Side-chain replacements in a nanobody against a BON domain-containing protein

The starting design is a 117-residue nanobody modelled against a mostly helical patch of a BON domain-containing protein from Microbacterium kyungheense.

Target sequence: MLESCRLREPERCGRIVSKGVTVHDQTVEIVVSGPLSPDLVVTALEGFTVTTDAQGRTHVVGPVPDQARLIGLLAMFDGLHIAVISVNPIDDGDSHPHRVT

Starting design: QVQLVESGGGLVQAGGSLRLSCAASGIPASRYIAAWYRQDPGKQRALVARIFPLGSTEYDDSVKGRFTISRDNAKNTVHLQMNSLKPEDTAVYYCNAFDLDGFGSYWGQGTQVTVSS

Predicted starting complex, target first:
Amino acid sequence: MLESCRLREPERCGRIVSKGVTVHDQTVEIVVSGPLSPDLVVTALEGFTVTTDAQGRTHVVGPVPDQARLIGLLAMFDGLHIAVISVNPIDDGDSHPHRVT
Amino acid sequence: QVQLVESGGGLVQAGGSLRLSCAASGIPASRYIAAWYRQDPGKQRALVARIFPLGSTEYDDSVKGRFTISRDNAKNTVHLQMNSLKPEDTAVYYCNAFDLDGFGSYWGQGTQVTVSS
Repeated sequence: MLESCRLREPERCGRIVSKGVTVHDQTVEIVVSGPLSPDLVVTALEGFTVTTDAQGRTHVVGPVPDQARLIGLLAMFDGLHIAVISVNPIDDGDSHPHRVT
Repeated sequence: QVQLVESGGGLVQAGGSLRLSCAASGIPASRYIAAWYRQDPGKQRALVARIFPLGSTEYDDSVKGRFTISRDNAKNTVHLQMNSLKPEDTAVYYCNAFDLDGFGSYWGQGTQVTVSS
């Protein structure tokens, strides 16, 4: 019995690896104390989702392609005297919580 | 190379005014947060005021209503208008540019402000 000759690798056609390493961006959450200036968000946090919670903490969520980018963001907050409360990876496979509870 | 050149410090009577100026070169005005810091002997530099590239400002509580930070992006200059000066405002004042691309600071050499009673 001949199994079908059908191709069953849909991702095979889309597997374009650019020269150099294709880096899977890690999504991170950086939580800082207090609100961030809209100017800072526009000028330095392009590509990040920035939201302030009910406790007055600001959640900066977005892609970080490597550790140097993360260290750079933390250095920026430190240099601006913005207190960093936490840094956590966000798994791409997680359901992203959009609910408060 | 980035340079910050400060001017406008000096001796002034209590209740008087001074205007500090900082001329920046080697960095586009749109790419740094400008600030003035003060340093008292034996202490770390403390933020007095800062101004973001699009004009938003933040002040230390002790200077609100008396000091005004401003920037002229076309001239790449930053100013601190210091009104109603008190003897407690006596310090060395530093211009600071925080580079939004390199995540580091550049500093001027400092200018002395002395407020006599």

All structures, and the effects of every replacement, are inferred by computation rather than measured. Numbering is sequential along each chain, with no antibody scheme.

In the binder's CDR2 loop, F52 lies against target S37, D39 and L40, L54 meets target D39 and T43, and G55 and S56 hydrogen-bond to that same aspartate. In CDR3, F98 covers target M76, G79 and L80, while F103 rests on target G72 and M76. CDR1's I33 and framework R50 touch target L80, and framework Y37 hydrogen-bonds to target H81. This design is the first incumbent, meaning the best so far.

Where does a design with L to R at position 54 and F to W at position 103 stand against the incumbent?

Prediction: Far behind. No reliable pose emerges. Arginine might seem suited to target D39, but it replaces leucine's nonpolar contact with target T43, and tryptophan may crowd the helix at target G72. Either could be responsible.

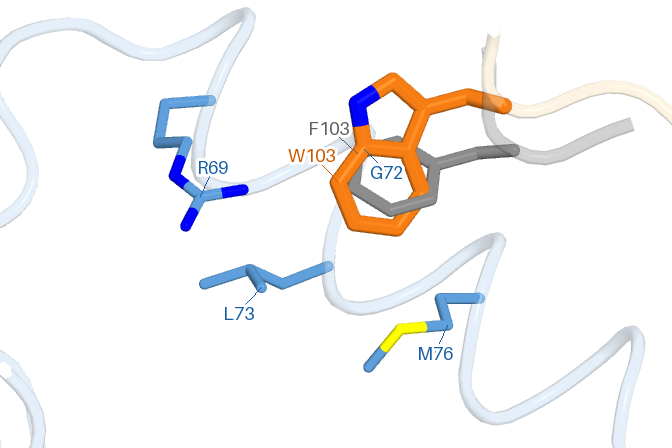
F to W at position 103, overlaid on the earlier pose, with the old side chain gray, the new orange, and target R69, G72, L73 and M76 blue. Dashes in these pictures mark polar contacts in a single prediction; the text counts only contacts that most of the models share.

Is I to G at position 33 with F to H at position 103 a downgrade?

Prediction: Yes, a large one. Glycine removes the side chain touching target L80, and histidine offers target M76 a more polar ring. Lost hydrophobic contact is plausible, though the binder's placement is uncertain.

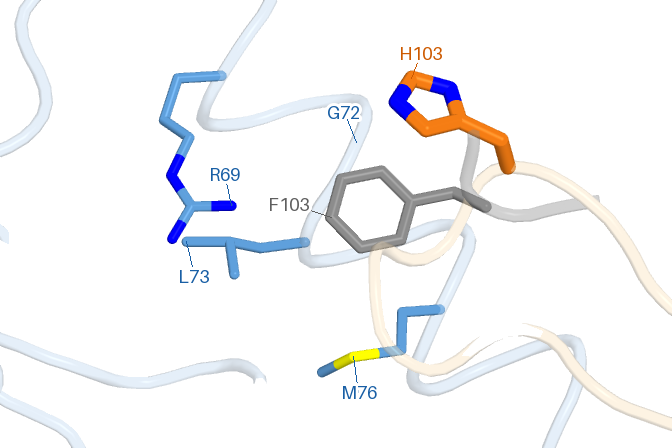
F to H at position 103, with target G72 and M76.

Do L to P at position 100 and F to V at position 103 impair binding?

Prediction: Yes, modelled binding is severely impaired. The pose is unresolved. Binder L100 only grazes the target, but proline could distort CDR3, and valine may fall short of the surface that binder F103 covers.

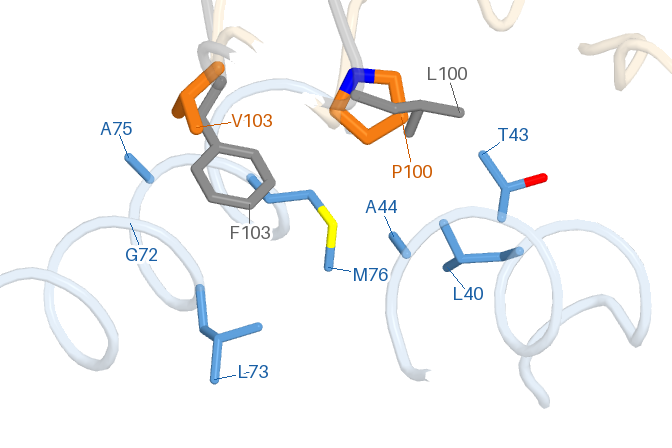
L to P at position 100 and F to V at position 103, with target A44, G72 and M76.

Can I order F to L at position 98 with G to D at position 102 without losing binding?

Prediction: Yes, binding is expected to improve. Binder L98 keeps hydrophobic contact with target M76 and L80 but leaves G79, and binder F103 now reaches target R69. Position 102 has no persistent contact before or after. Neither replacement can be credited alone, and both carry forward.

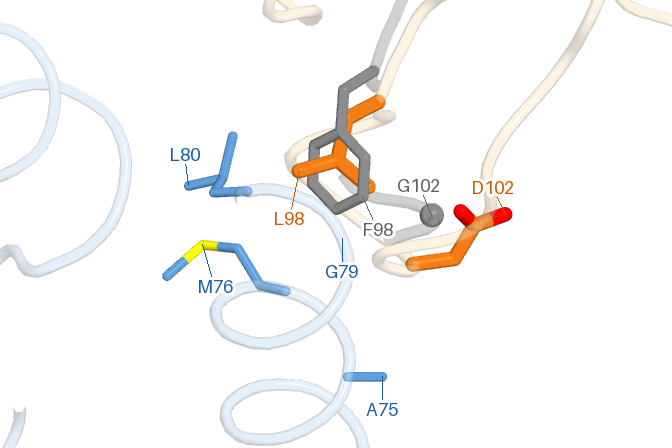
F to L at position 98 and G to D at position 102, with target M76, G79 and L80.

How does F to P at position 52 with S to G at position 56 compare with the incumbent?

Prediction: Far behind. The design lacks a dependable pose. It removes both the ring lying on target S37, D39 and L40 and the serine side chain beside that aspartate, which probably undermines CDR2's fit.

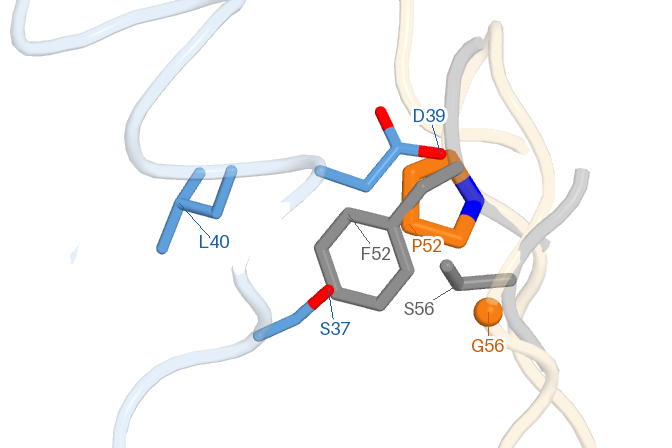
F to P at position 52 and S to G at position 56, overlaid on the earlier pose by target D39 and L40.

Should R to Y at position 50 with L to D at position 100 count as a downgrade?

Prediction: Yes, a steep one. Binder R50's hydrogen bond to the target L80 backbone may be missed, or aspartate may be unwelcome near nonpolar target A44 and M76. The model is too uncertain to say.

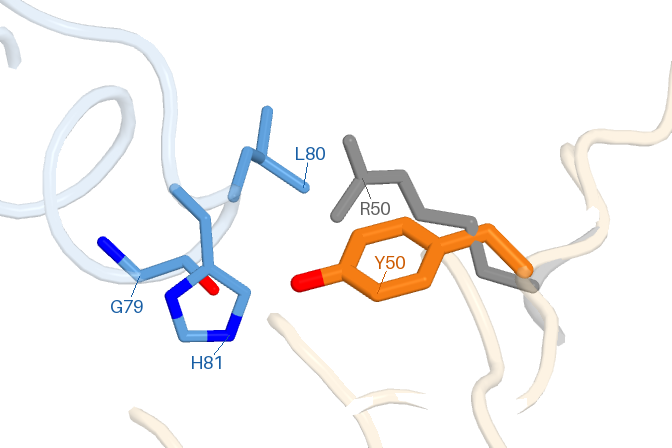
R to Y at position 50, overlaid on the earlier pose by target L80 and H81.

Does binding suffer with F to I at position 52 and L to I at position 98?

Prediction: Yes, computed binding falls sharply. No trustworthy pose results, although both positions stay hydrophobic. Isoleucine branches close to the backbone and may fit poorly against target L40 or M76.

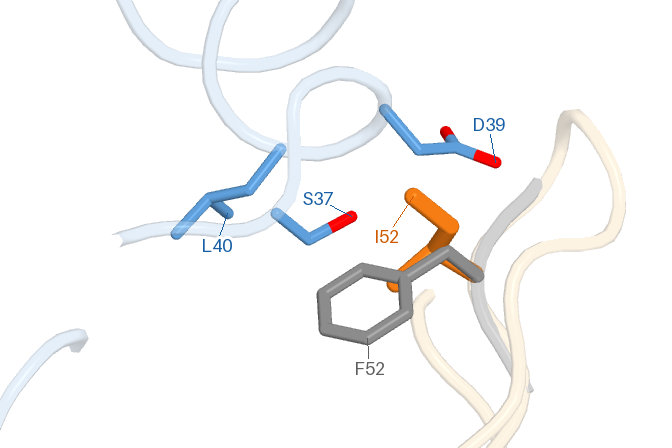
F to I at position 52, overlaid on the earlier pose by target S37, D39 and L40.

Can I make L to V at position 98 and F to W at position 103 without sacrificing binding?

Prediction: No, expected binding drops steeply. Valine may not span target M76 and L80 as leucine does, and tryptophan may overfill the site around target G72 and L73. With the pose unsettled, both remain guesses.

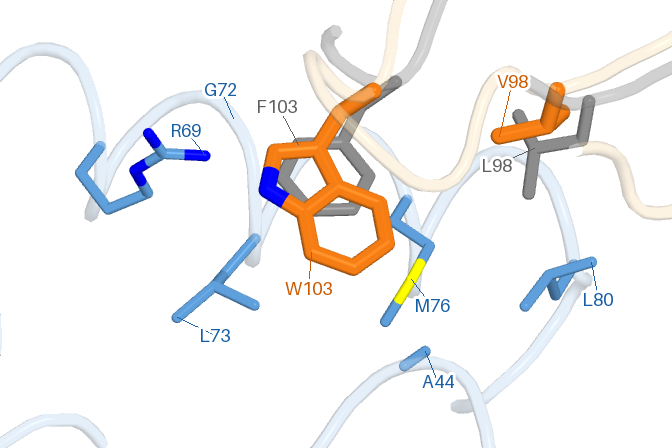
L to V at position 98 and F to W at position 103, with target G72, M76 and L80.

Where do I to L at position 33 and F to D at position 52 leave the design?

Prediction: Far behind the incumbent. It cannot be placed reliably. Exchanging a ring for an acid beside target D39 suggests charge repulsion, though reshaping the side chain at target L80 may also contribute.

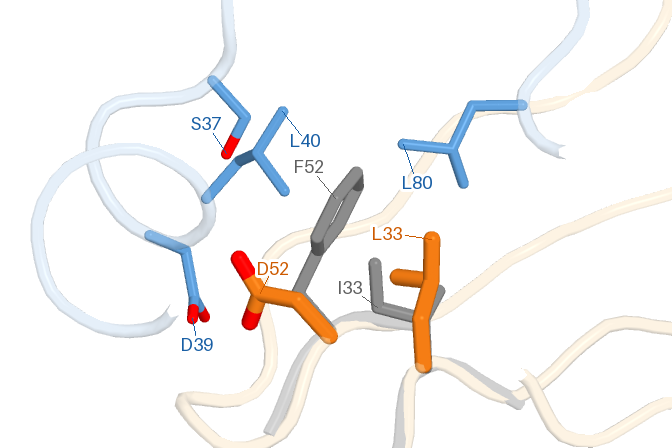
I to L at position 33 and F to D at position 52, overlaid on the earlier pose by target D39 and L80.

Would F to Y at position 52 with P to V at position 53 be a downgrade?

Prediction: No, an upgrade. Tyrosine keeps the ring on target S37, D39 and L40, and valine, like proline, touches target T43. Binder F103 loses target R69. These contacts do not explain the gain, though removing proline might let CDR2 settle better. Both replacements carry forward.

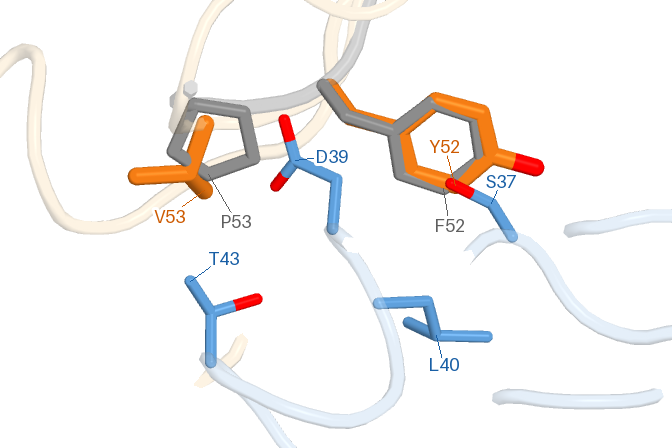
F to Y at position 52 and P to V at position 53, with target D39, L40 and T43.

Do R to G at position 50 and L to W at position 98 weaken binding?

Prediction: No, modelled binding improves. Glycine gives up arginine's hydrogen bond and packing at target L80, while tryptophan lies on target A75 and M76 instead of M76 and L80. Binder L47 now meets target L80 and H81, and binder Y37 leaves that histidine to hydrogen-bond with the target G79 backbone. Trimming one side chain while enlarging another may let the framework reseat. Both join the incumbent.

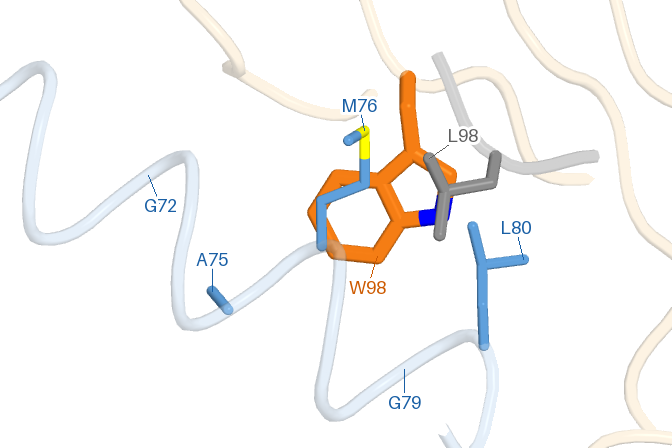
L to W at position 98, with target A75, M76 and L80.

Could I order Y to P at position 52 with S to N at position 56 and keep binding?

Prediction: No, a large loss is expected. No clear pose is found. Proline again removes the ring from target L40, and asparagine may not reproduce serine's hydrogen bonding to target D39.

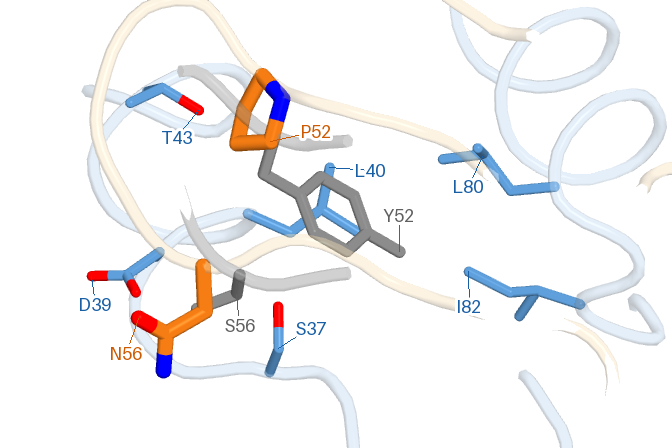
Y to P at position 52 and S to N at position 56, with target S37, D39 and L40.

Where does P to T at position 28 with W to F at position 98 rank?

Prediction: Far behind the incumbent. The smaller ring keeps target M76 but loses A75. Binder L47, D101 and F103 also lose contacts with target L80, R69 and M76, respectively. Position 28 has no lasting contact either way, so position 98 is the likelier cause.

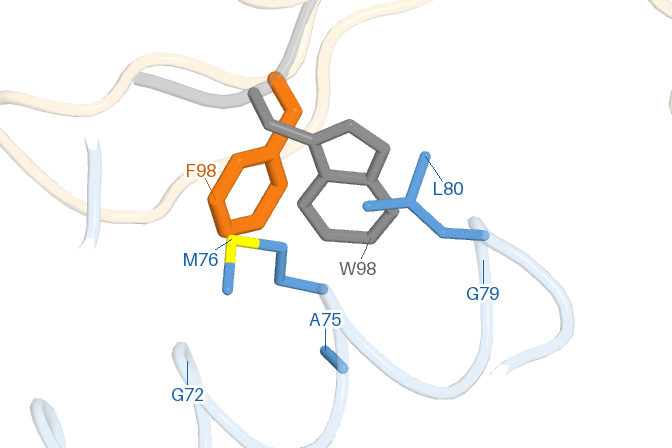
W to F at position 98, with target A75 and M76.

Is a design with Y to E at position 52 and D to E at position 102 a step down?

Prediction: Yes, a big one. Binder E52 hydrogen-bonds to target S37 and the target L40 backbone, but repulsion from nearby target D39 probably outweighs this. Binder E102 only brushes target R69, where the incumbent's aspartate packs. Binder D101 loses its bond to that arginine, and binder F103 leaves target M76.

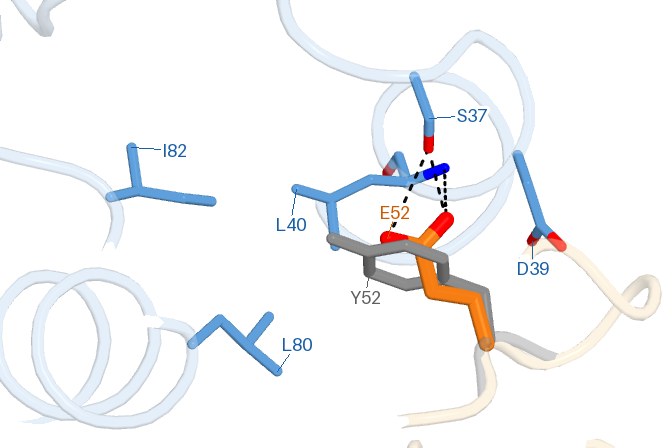
Y to E at position 52, with target S37, D39 and L40.

Is binding impaired by I to P at position 33 with L to Q at position 54?

Prediction: Yes, computed binding is much poorer. The pose is doubtful. Proline may disturb CDR1 near target L80, and polar glutamine may substitute badly for leucine against target D39 and T43.

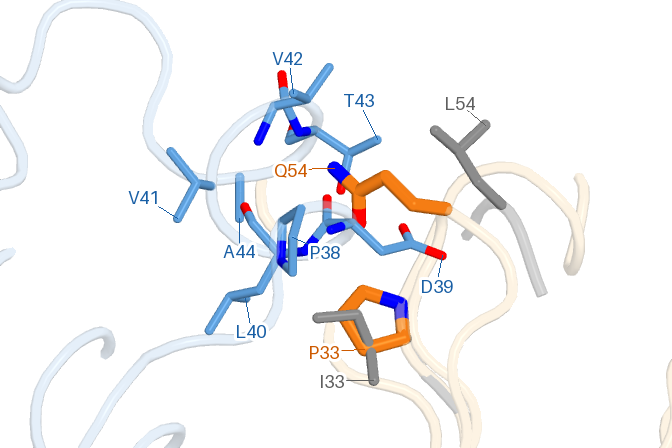
I to P at position 33 and L to Q at position 54, overlaid on the earlier pose by target D39 and T43.

Can I introduce L to E at position 54 and F to W at position 103 without worrying about binding?

Prediction: No, expected binding falls heavily. There is no dependable pose to inspect, but glutamate would bring negative charge toward target D39, and tryptophan may again be too bulky at target G72.

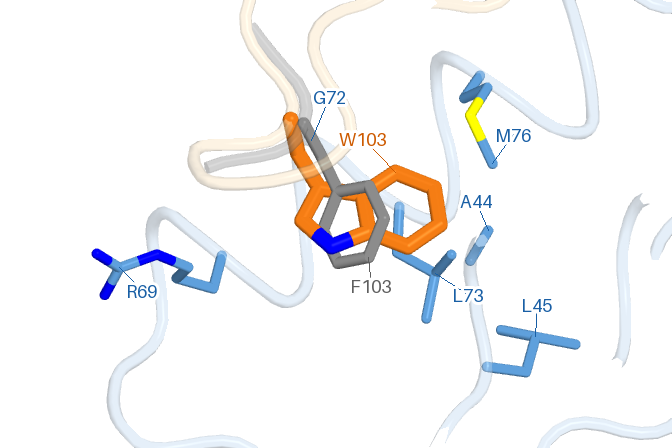
F to W at position 103, overlaid on the earlier pose by target G72, L73 and M76.

How does I to L at position 33 with F to V at position 103 stand against the incumbent?

Prediction: Far behind. Binder residue 33 shifts from target L80 to L40 and M76. Valine keeps target G72 but misses L73 and M76, suggesting insufficient reach. Binder L100 also loses target A44, and binder D101 its bond to target R69. Both replacements may contribute.

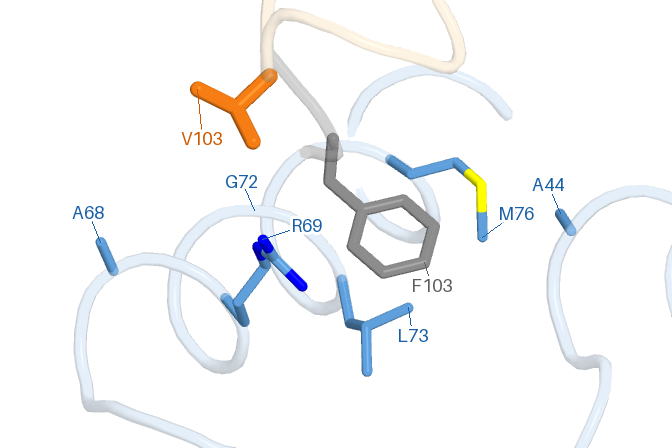
F to V at position 103, with target G72, L73 and M76.

The best design, predicted to be far better than the start and with a confidently modelled interface, carries G50, Y52, V53, W98 and D102.

Final design: QVQLVESGGGLVQAGGSLRLSCAASGIPASRYIAAWYRQDPGKQRALVAGIYVLGSTEYDDSVKGRFTISRDNAKNTVHLQMNSLKPEDTAVYYCNAWDLDDFGSYWGQGTQVTVSS

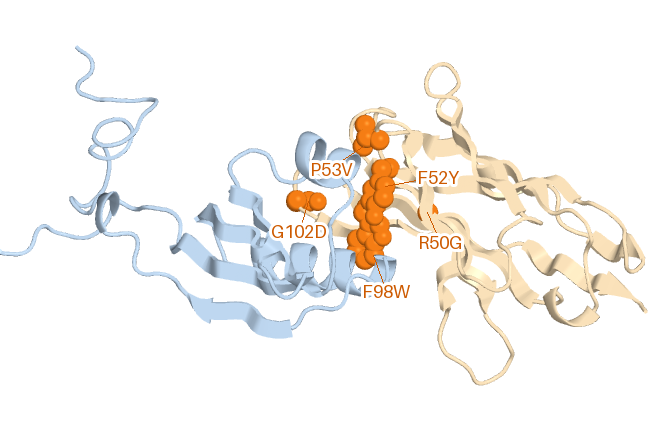
The final complex, with the target pale blue, the binder pale orange and changed side chains as orange spheres.

The predictions favor a binder that grips two neighbouring patches. Around target D39, L40 and T43, they favor an aromatic ring at binder position 52, nonpolar side chains at 53 and 54, and serine at 56, with the backbone of 53 through 56 hydrogen-bonding to the aspartate. Along the target helix from G72 to M76, they favor phenylalanine at binder position 103 and tryptophan at 98, the latter tested only alongside glycine at 50. Binder I33 and L47 add hydrophobic cover for target L80, binder Y37 bonds to target G79, and binder D101 and D102 meet target R69.

The predictions discourage acids near target D39, loss of the ring at binder position 52, and tryptophan, histidine or valine at 103. Because every replacement comes paired with another, these preferences for individual positions remain inferences.